The binder covers a patch of helix and loop on a bacterial DUF4435 domain-containing protein, a surface that mixes aromatic and aliphatic side chains with polar and charged ones. All structures and binding effects described here are computed, and none of the binders has been made or tested.

Target sequence: MGTNSIKSNLSKETAISQIKLSLGADIKKENMIIVVEGQDDIKFLRKFCKPNTKIFESYSGKQGVEEIICSKIINDFRVIGIRDKDYCNTPIYNRIFFYDKCCLEMMILSFDEIFESLYSEFYNGKINSYELKELIFKELYKISITRKYNEENGLSIKFSGLNFNNLITNDKLELPTFINELKKINSGKYIPNFERLLNSKVEEEVDYFNITNGHDFLYFFKTICDKSKNNTTGISKDAIPSALRTSFSKIHFKLTKLYQTTKEYCKNNTLYLWDC

Starting binder, a 94-residue minibinder: GIDDLSDDELEAAFRRIISLAERLDAIDDPEESERFLRENADFVGEFFFGGDLDADFDPEVLKDIAERFGIDVDEEQYDKMFVLHGRTRMLLRQ

Modelled complex:
């Protein structure tokens, strides 16, 4: 029996058991449970939730969120999922909700003043704020469409482990280096000829917030900011993500489609989720 | 799995996989594409997975089969076969 099978079964069973125990402990059936992909989601959402709301990390990213919510075992209107939309073309399942845009970070950054705040705090170079944001989106576009192609075709290519310090020279993405690092990360897997695929693409007018991976954006931004300071002490890995989350207020949240749709869901089921 | 096939059966199955991959690539309509995958899921699934959807398929297996039978498969055709592989796995896991 494979090690992944054993870990997956134990992780799934543990997550379901913890949720069921939380549901059973709520005798008045008043408290909601949110299932999310990771710890950053928990840190983000907890400041908007009513005090007794519990937020659980999925055992398997967005797939685990769907498996938990669609489970016949967890069939309770108090339990919802919130996950990244990524490149999903399918309708939202009635108890799974997406962040606006591609993902959490893109939802936050879609409010213009938030990037301005990150720019002012971390960037010391010559490129103005608007041009810098556009530069990052445009340079990331090739990675973004590679991620989309991967997900849409089930190729199971891993992108974790890309070192943006090696990928960026003079504020530009090095495409051959990116492809080579992707191949190294995915040893033993088939990797399509992305250089041919990407060189044939005509760039369309795109809402970059709907296609850009948030971690890629923040990593690229950090890399540029580190180089703009011309020092050996880099920005800590948690500084930009933390600043991003703290700049997003209850006023911003109430303007999101995520807030509006979850509020409507709660109203329709006589439930209460947000403390905004 | 493909290990149980005679040489003639294996060659025929491999040529059919190439053909299905080419045909999938030629379909623009998402609903037609999904229907095509469903119609061929049993054959494609048996070829690539043999009953274990969680195992990674070794890309060297396809190259070994092509070499064994003297079949000239270019890089684009390999890309298409792995799209067929990946999309069929996604369908079967649902």

The binder meets the target mainly through its fourth helix. At one end, binder E75, E76 and D79 gather around target Y190, P192, N193 and R196, while binder Y78, F82 and, from the third helix, P59 also rest against Y190. Farther along, binder V83, R87 and M90 lie against target N153, with M90 also reaching G154. Each design is made from the best one so far, called the reference, and compared with it.

## Design 1: S33A

Binder S33 lies in the second helix and has no lasting contact with the target. With alanine there, the design comes out ahead in the prediction and becomes the reference. A33 does not engage the target either, so contacts cannot explain the gain. Alanine favors helices more than serine does and may steady the fold.

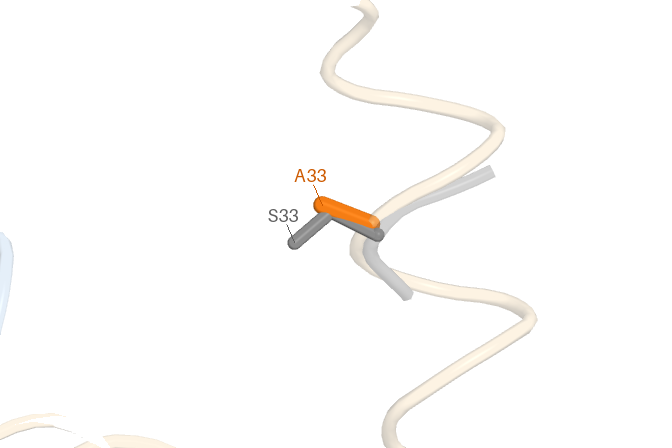
S33A, with no target residue near enough to draw; close-ups show the old side chain in gray, the new one in orange and target residues in blue. In every panel, a dashed line is a polar contact in that particular model; a bond that most other predictions lack is treated as absent in the text.

## Design 2: V83L

This replacement lengthens binder V83, which sits against target N153. The prediction puts it far behind. L83 keeps N153 and reaches target Y149, and binder M90 picks up target E152, but binder E75 loses its hold on target N193. The longer side chain may shift the way the whole helix lies.

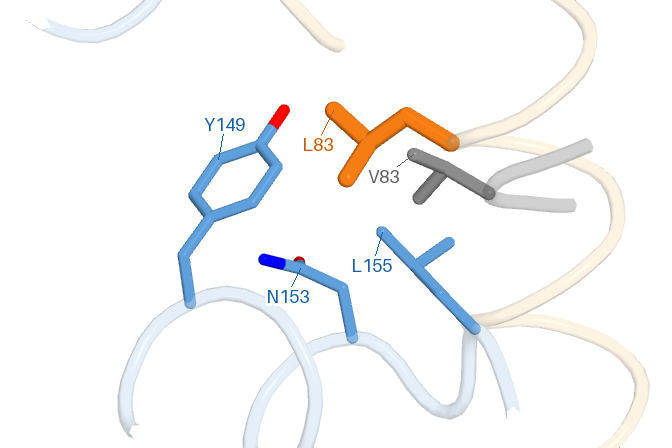
V83L with target Y149, N153 and L155.

## Design 3: E67A, E76F and R89N

Binder E67, in the third helix, has no regular partner on the target, E76 rests against target R196, and R89 grazes target S156. Together the three replacements come out ahead in the prediction, and all are carried forward.

F76 still lies against R196, A67 and N89 make no lasting contact, and binder M90 lets go of target N153. An aromatic ring can pair well with arginine's flat, charged end, but the gain cannot be assigned to any one replacement.

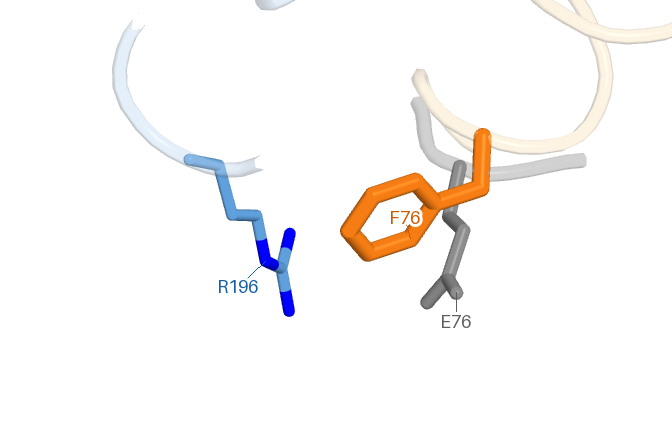
E76F with target R196.

## Design 4: M90Y

Binder M90, toward the end of the fourth helix, touches target G154. Tyrosine here falls far behind in the prediction. The binder no longer has a reliably modelled position on the target, so its contacts cannot be read. Perhaps a rigid ring fits this loop less easily than flexible methionine.

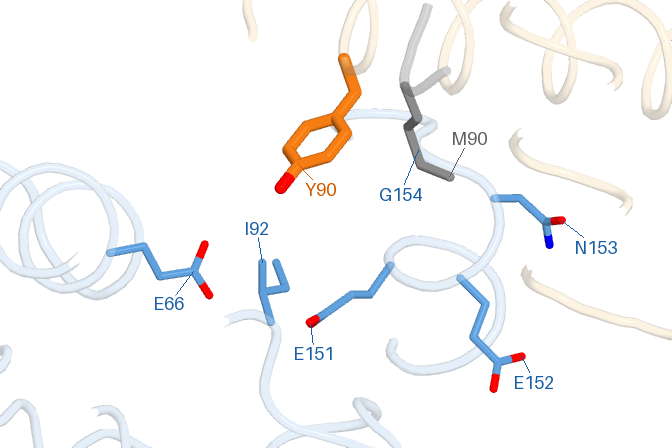
M90Y with target E66, I92 and E151 through G154.

## Design 5: E75K, D79Y and M90W

In the reference, binder E75 hydrogen-bonds to target Y190 and N193 and forms a salt bridge with R196. Binder D79 bonds to Y190 and the backbone of N193 and rests on P192, while M90 touches G154. The combination is predicted to come out far behind, and its placement is uncertain.

Lysine would bring a positive charge near R196, tyrosine could crowd the loop that D79 fits against, and tryptophan again puts a ring at position 90. Any or all could be responsible.

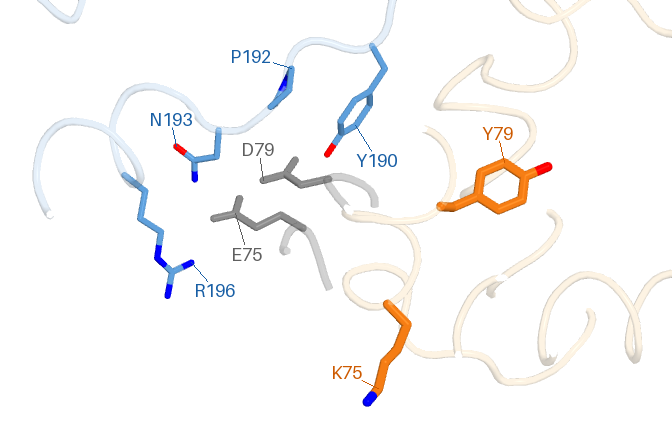
D79Y and E75K, laid onto the earlier design's pose, with target Y190, P192, N193 and R196.

## Design 6: G86T

Binder G86 only brushes target N153 and G154. Giving it a threonine side chain leaves the design far behind in the prediction. T86 bonds to the backbone of N153 and touches target L155, but the backbone hydrogen bond between binder R87 and N153 disappears. Glycine probably lets helix and loop approach closely enough for that bond.

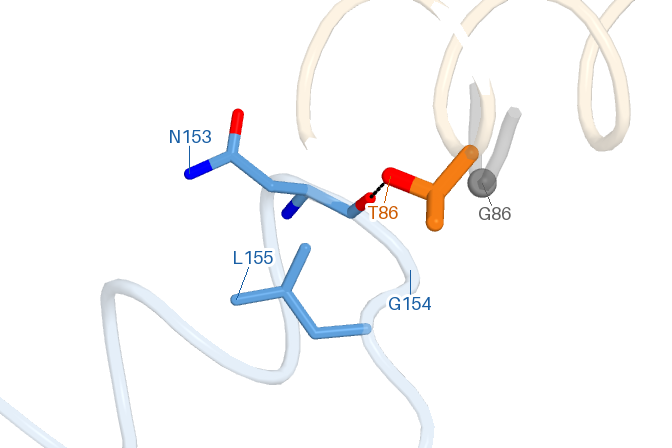
G86T with target N153, G154 and L155.

## Design 7: D79G

This replacement removes the side chain of binder D79, which hydrogen-bonds to target Y190 and the backbone of N193 and lies against P192. In the prediction, the design comes out far behind. G79 retains only a faint touch on Y190. Losing the other contacts plausibly matters in this reference, where nothing is seen to replace them.

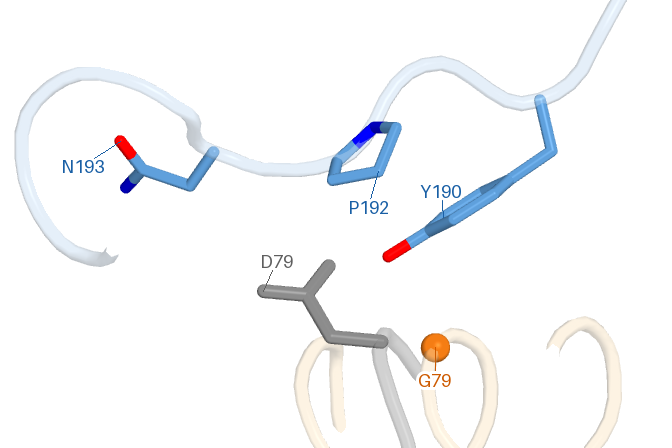
D79G with target Y190, P192 and N193.

## Design 8: V83L

Leucine again replaces binder V83 beside target N153, now with the replacements of design 3 present. Once more the design is far behind in the prediction. This time no dependable binding arrangement emerges, which is consistent with leucine being too long for the site.

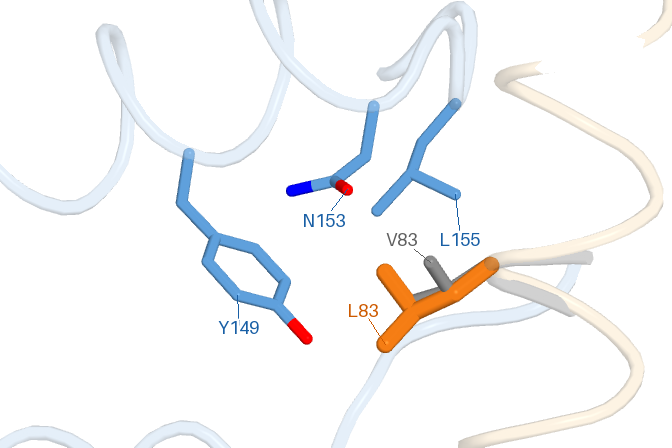
V83L with target Y149, N153 and L155.

## Design 9: R87T

Binder R87 lies against target N153 and shares a backbone-to-backbone hydrogen bond with it. The threonine version finishes far behind in the prediction. T87 keeps both interactions, binder M90 regains N153, and binder E75 loses its hydrogen bond to target N193. The local contacts do not explain so large a loss, although threonine's branched side chain may suit the helix less well than arginine.

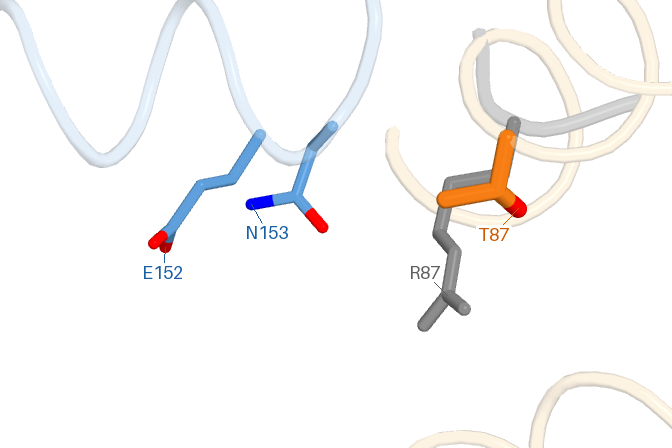
R87T with target E152 and N153.

## Design 10: V83M

Methionine, longer but unbranched, takes the place of binder V83 against target N153. The prediction places this design far behind, with no trustworthy placement on the target. Flexibility apparently does not make up for extra length here.

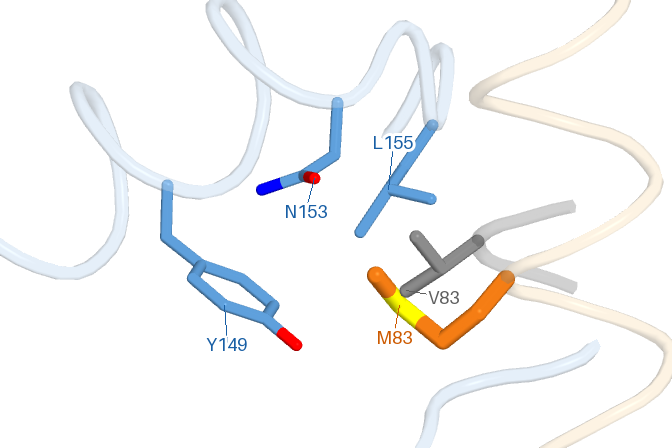
V83M with target Y149, N153 and L155.

## Design 11: P59V

Binder P59, in the third helix, rests on target Y190. Valine comes out ahead in the prediction, and this design becomes the reference. V59 keeps the contact with Y190, and binder M90 again touches target N153. Valine may offer the ring a similar nonpolar surface while freeing the backbone from proline's constraint, though the contacts alone do not establish this.

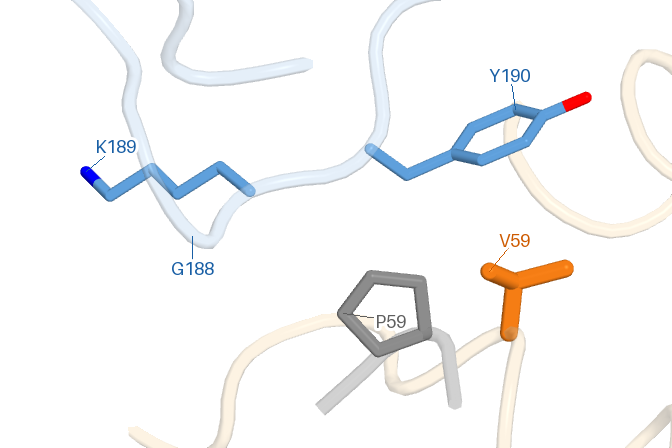
P59V with target G188, K189 and Y190.

## Design 12: F76I, Y78N and V83M

Binder F76 lies against target R196, Y78 now only skims target Y190, and V83 touches target N153. With all three replaced, the design drops far behind in the prediction.

I76 loses R196, N78 settles against Y190, and M83 spreads across target Y149, N153 and L155. Binder E75 leaves target N193, as in design 2. Methionine at 83 is a likely contributor, given design 10, but the other replacements may add to the loss.

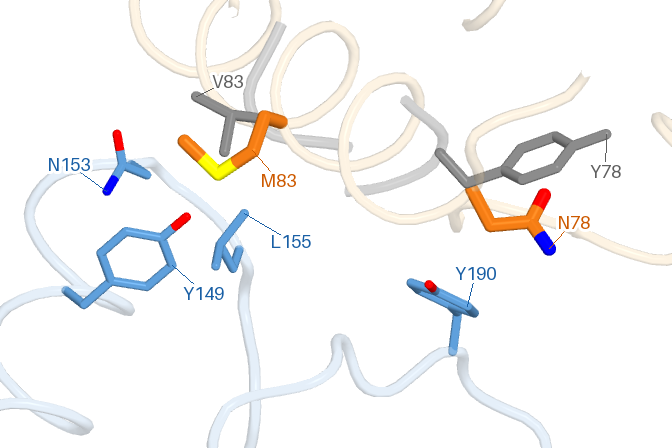
V83M and Y78N with target Y149, N153, L155 and Y190.

## Design 13: V83L

Binder V83, still against target N153, is replaced by leucine in the reference that carries V59. The design comes out behind in the prediction, though by less than the earlier leucine designs. L83 trades N153 for target Y149, and binder E75 again parts from target N193. This recurring change two helical turns away suggests that a larger residue at 83 displaces the helix.

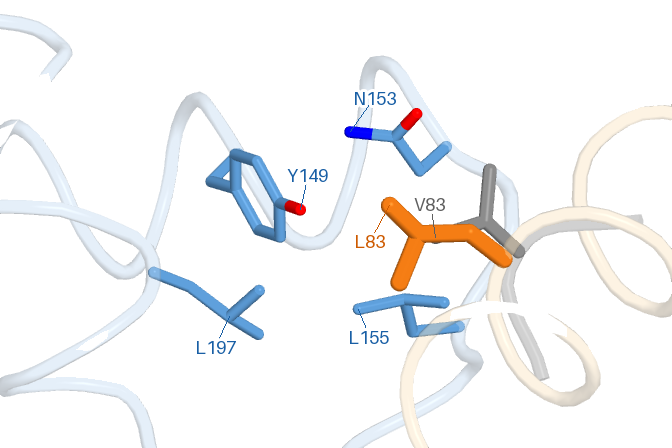
V83L with target Y149, N153, L155 and L197.

## Design 14: D79G

In the current reference, binder D79 bonds to target Y190 and the backbone of N193 and touches P192. Glycine now comes out about level in the prediction, and the reference is retained.

G79 makes a backbone hydrogen bond with Y190, binder F76 gains contact with N193, and binder K80 comes close to the like charge of target R196. The new bond and packing may compensate for the missing aspartate. This reference differs from that of design 7 only by P59V, so the predicted cost of a replacement can depend on its surroundings.

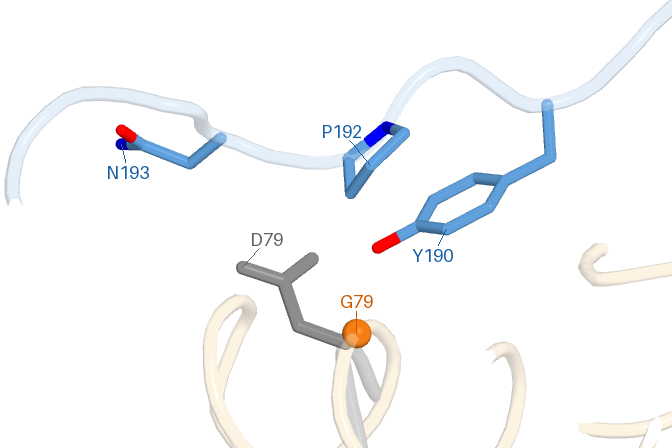
D79G with target Y190, P192 and N193.

## Design 15: Y78F

This replacement removes the hydroxyl from binder Y78, which makes only glancing contact with target Y190. The prediction finds little difference, and the reference stays. F78 rests more fully against Y190, yet neither that contact nor the hydroxyl seems to count for much.

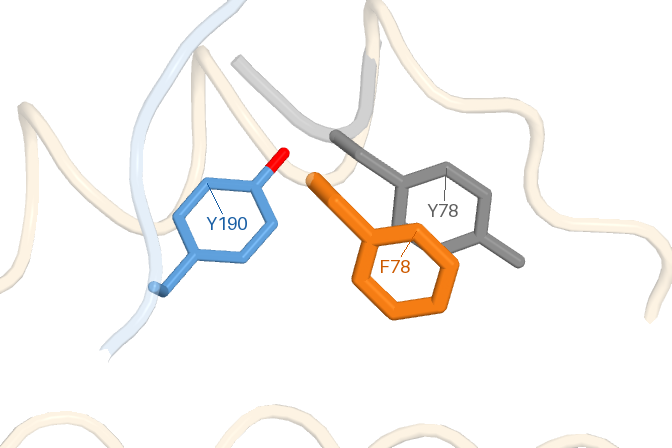
Y78F with target Y190.

## Design 16: E75V, Y78F and F82I

Binder E75 touches and hydrogen-bonds to target N193, Y78 grazes target Y190, and F82 lies across target L155, Y190 and P192. The combination runs roughly even with the reference in the prediction and is not carried forward.

V75 gives up N193 but makes a backbone hydrogen bond with Y190, and binder F78 and D79 both rest against Y190. I82 keeps L155 and Y190 while losing P192. Gains and losses may cancel. The bond from E75 to N193 is dispensable in this combination, so its loss in earlier designs may be a sign of displacement more than a cause of their setbacks.

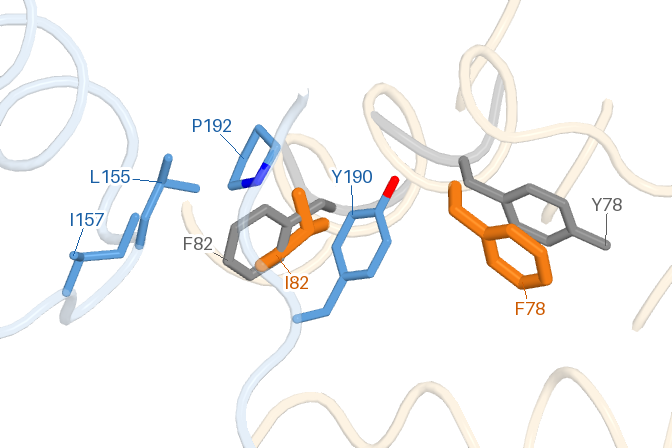
F82I and Y78F with target L155, I157, Y190 and P192.

## Design 17: G86Y

A tyrosine replaces binder G86, which lightly touches target N153 and G154. The design ends up far behind in the prediction, and where it sits on the target is uncertain. As with threonine, the likely difficulty is a lack of room for a side chain.

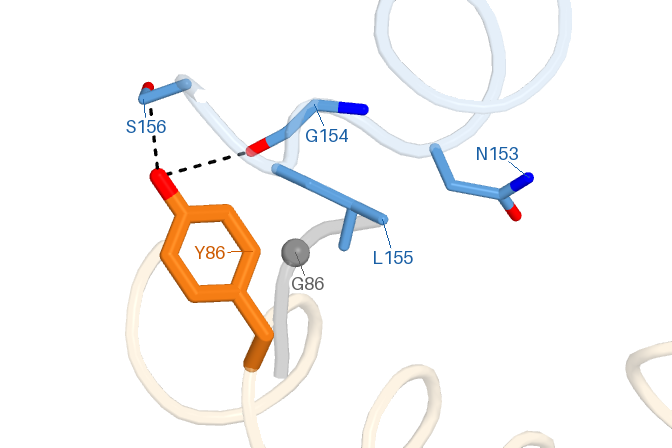
G86Y with target N153, G154, L155 and S156.

## The resulting binder

The best overall is design 11, which carries S33A, P59V, E67A, E76F and R89N. It comes out far ahead of the starting binder in the prediction, and its interface is modelled with confidence.

Final sequence: GIDDLSDDELEAAFRRIISLAERLDAIDDPEEAERFLRENADFVGEFFFGGDLDADFDVEVLKDIAARFGIDVDEFQYDKMFVLHGRTNMLLRQ

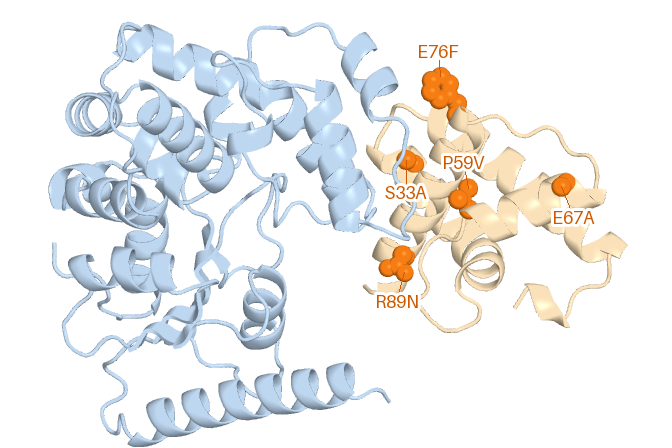
The final complex, with the target in pale blue, the binder in pale orange and side chains that differ from the start as orange spheres.

## What the predictions favor

Around target Y190, the predictions favor nonpolar packing from binder F57, V59 and F82, the last also covering target L155 and P192. Binder D79 and E75 add hydrogen bonds, although glycine at 79 is tolerated in one setting, and valine at 75 and isoleucine at 82 are tolerated in one combination. Binder position 78 accepts either tyrosine or phenylalanine. Phenylalanine at 76 lies against target R196, but its benefit is not separated from that of its companion replacements.

Around target N153 and G154, the predictions favor a close fit: compact valine at binder position 83, glycine at 86, arginine at 87 with its backbone bond to N153, and flexible methionine at 90. They argue against longer residues at 83, added bulk at 86, threonine at 87 and aromatic rings at 90. On this part of the target, extra contacts from a larger side chain repeatedly accompany a worse prediction, probably because the helix needs room to lie close.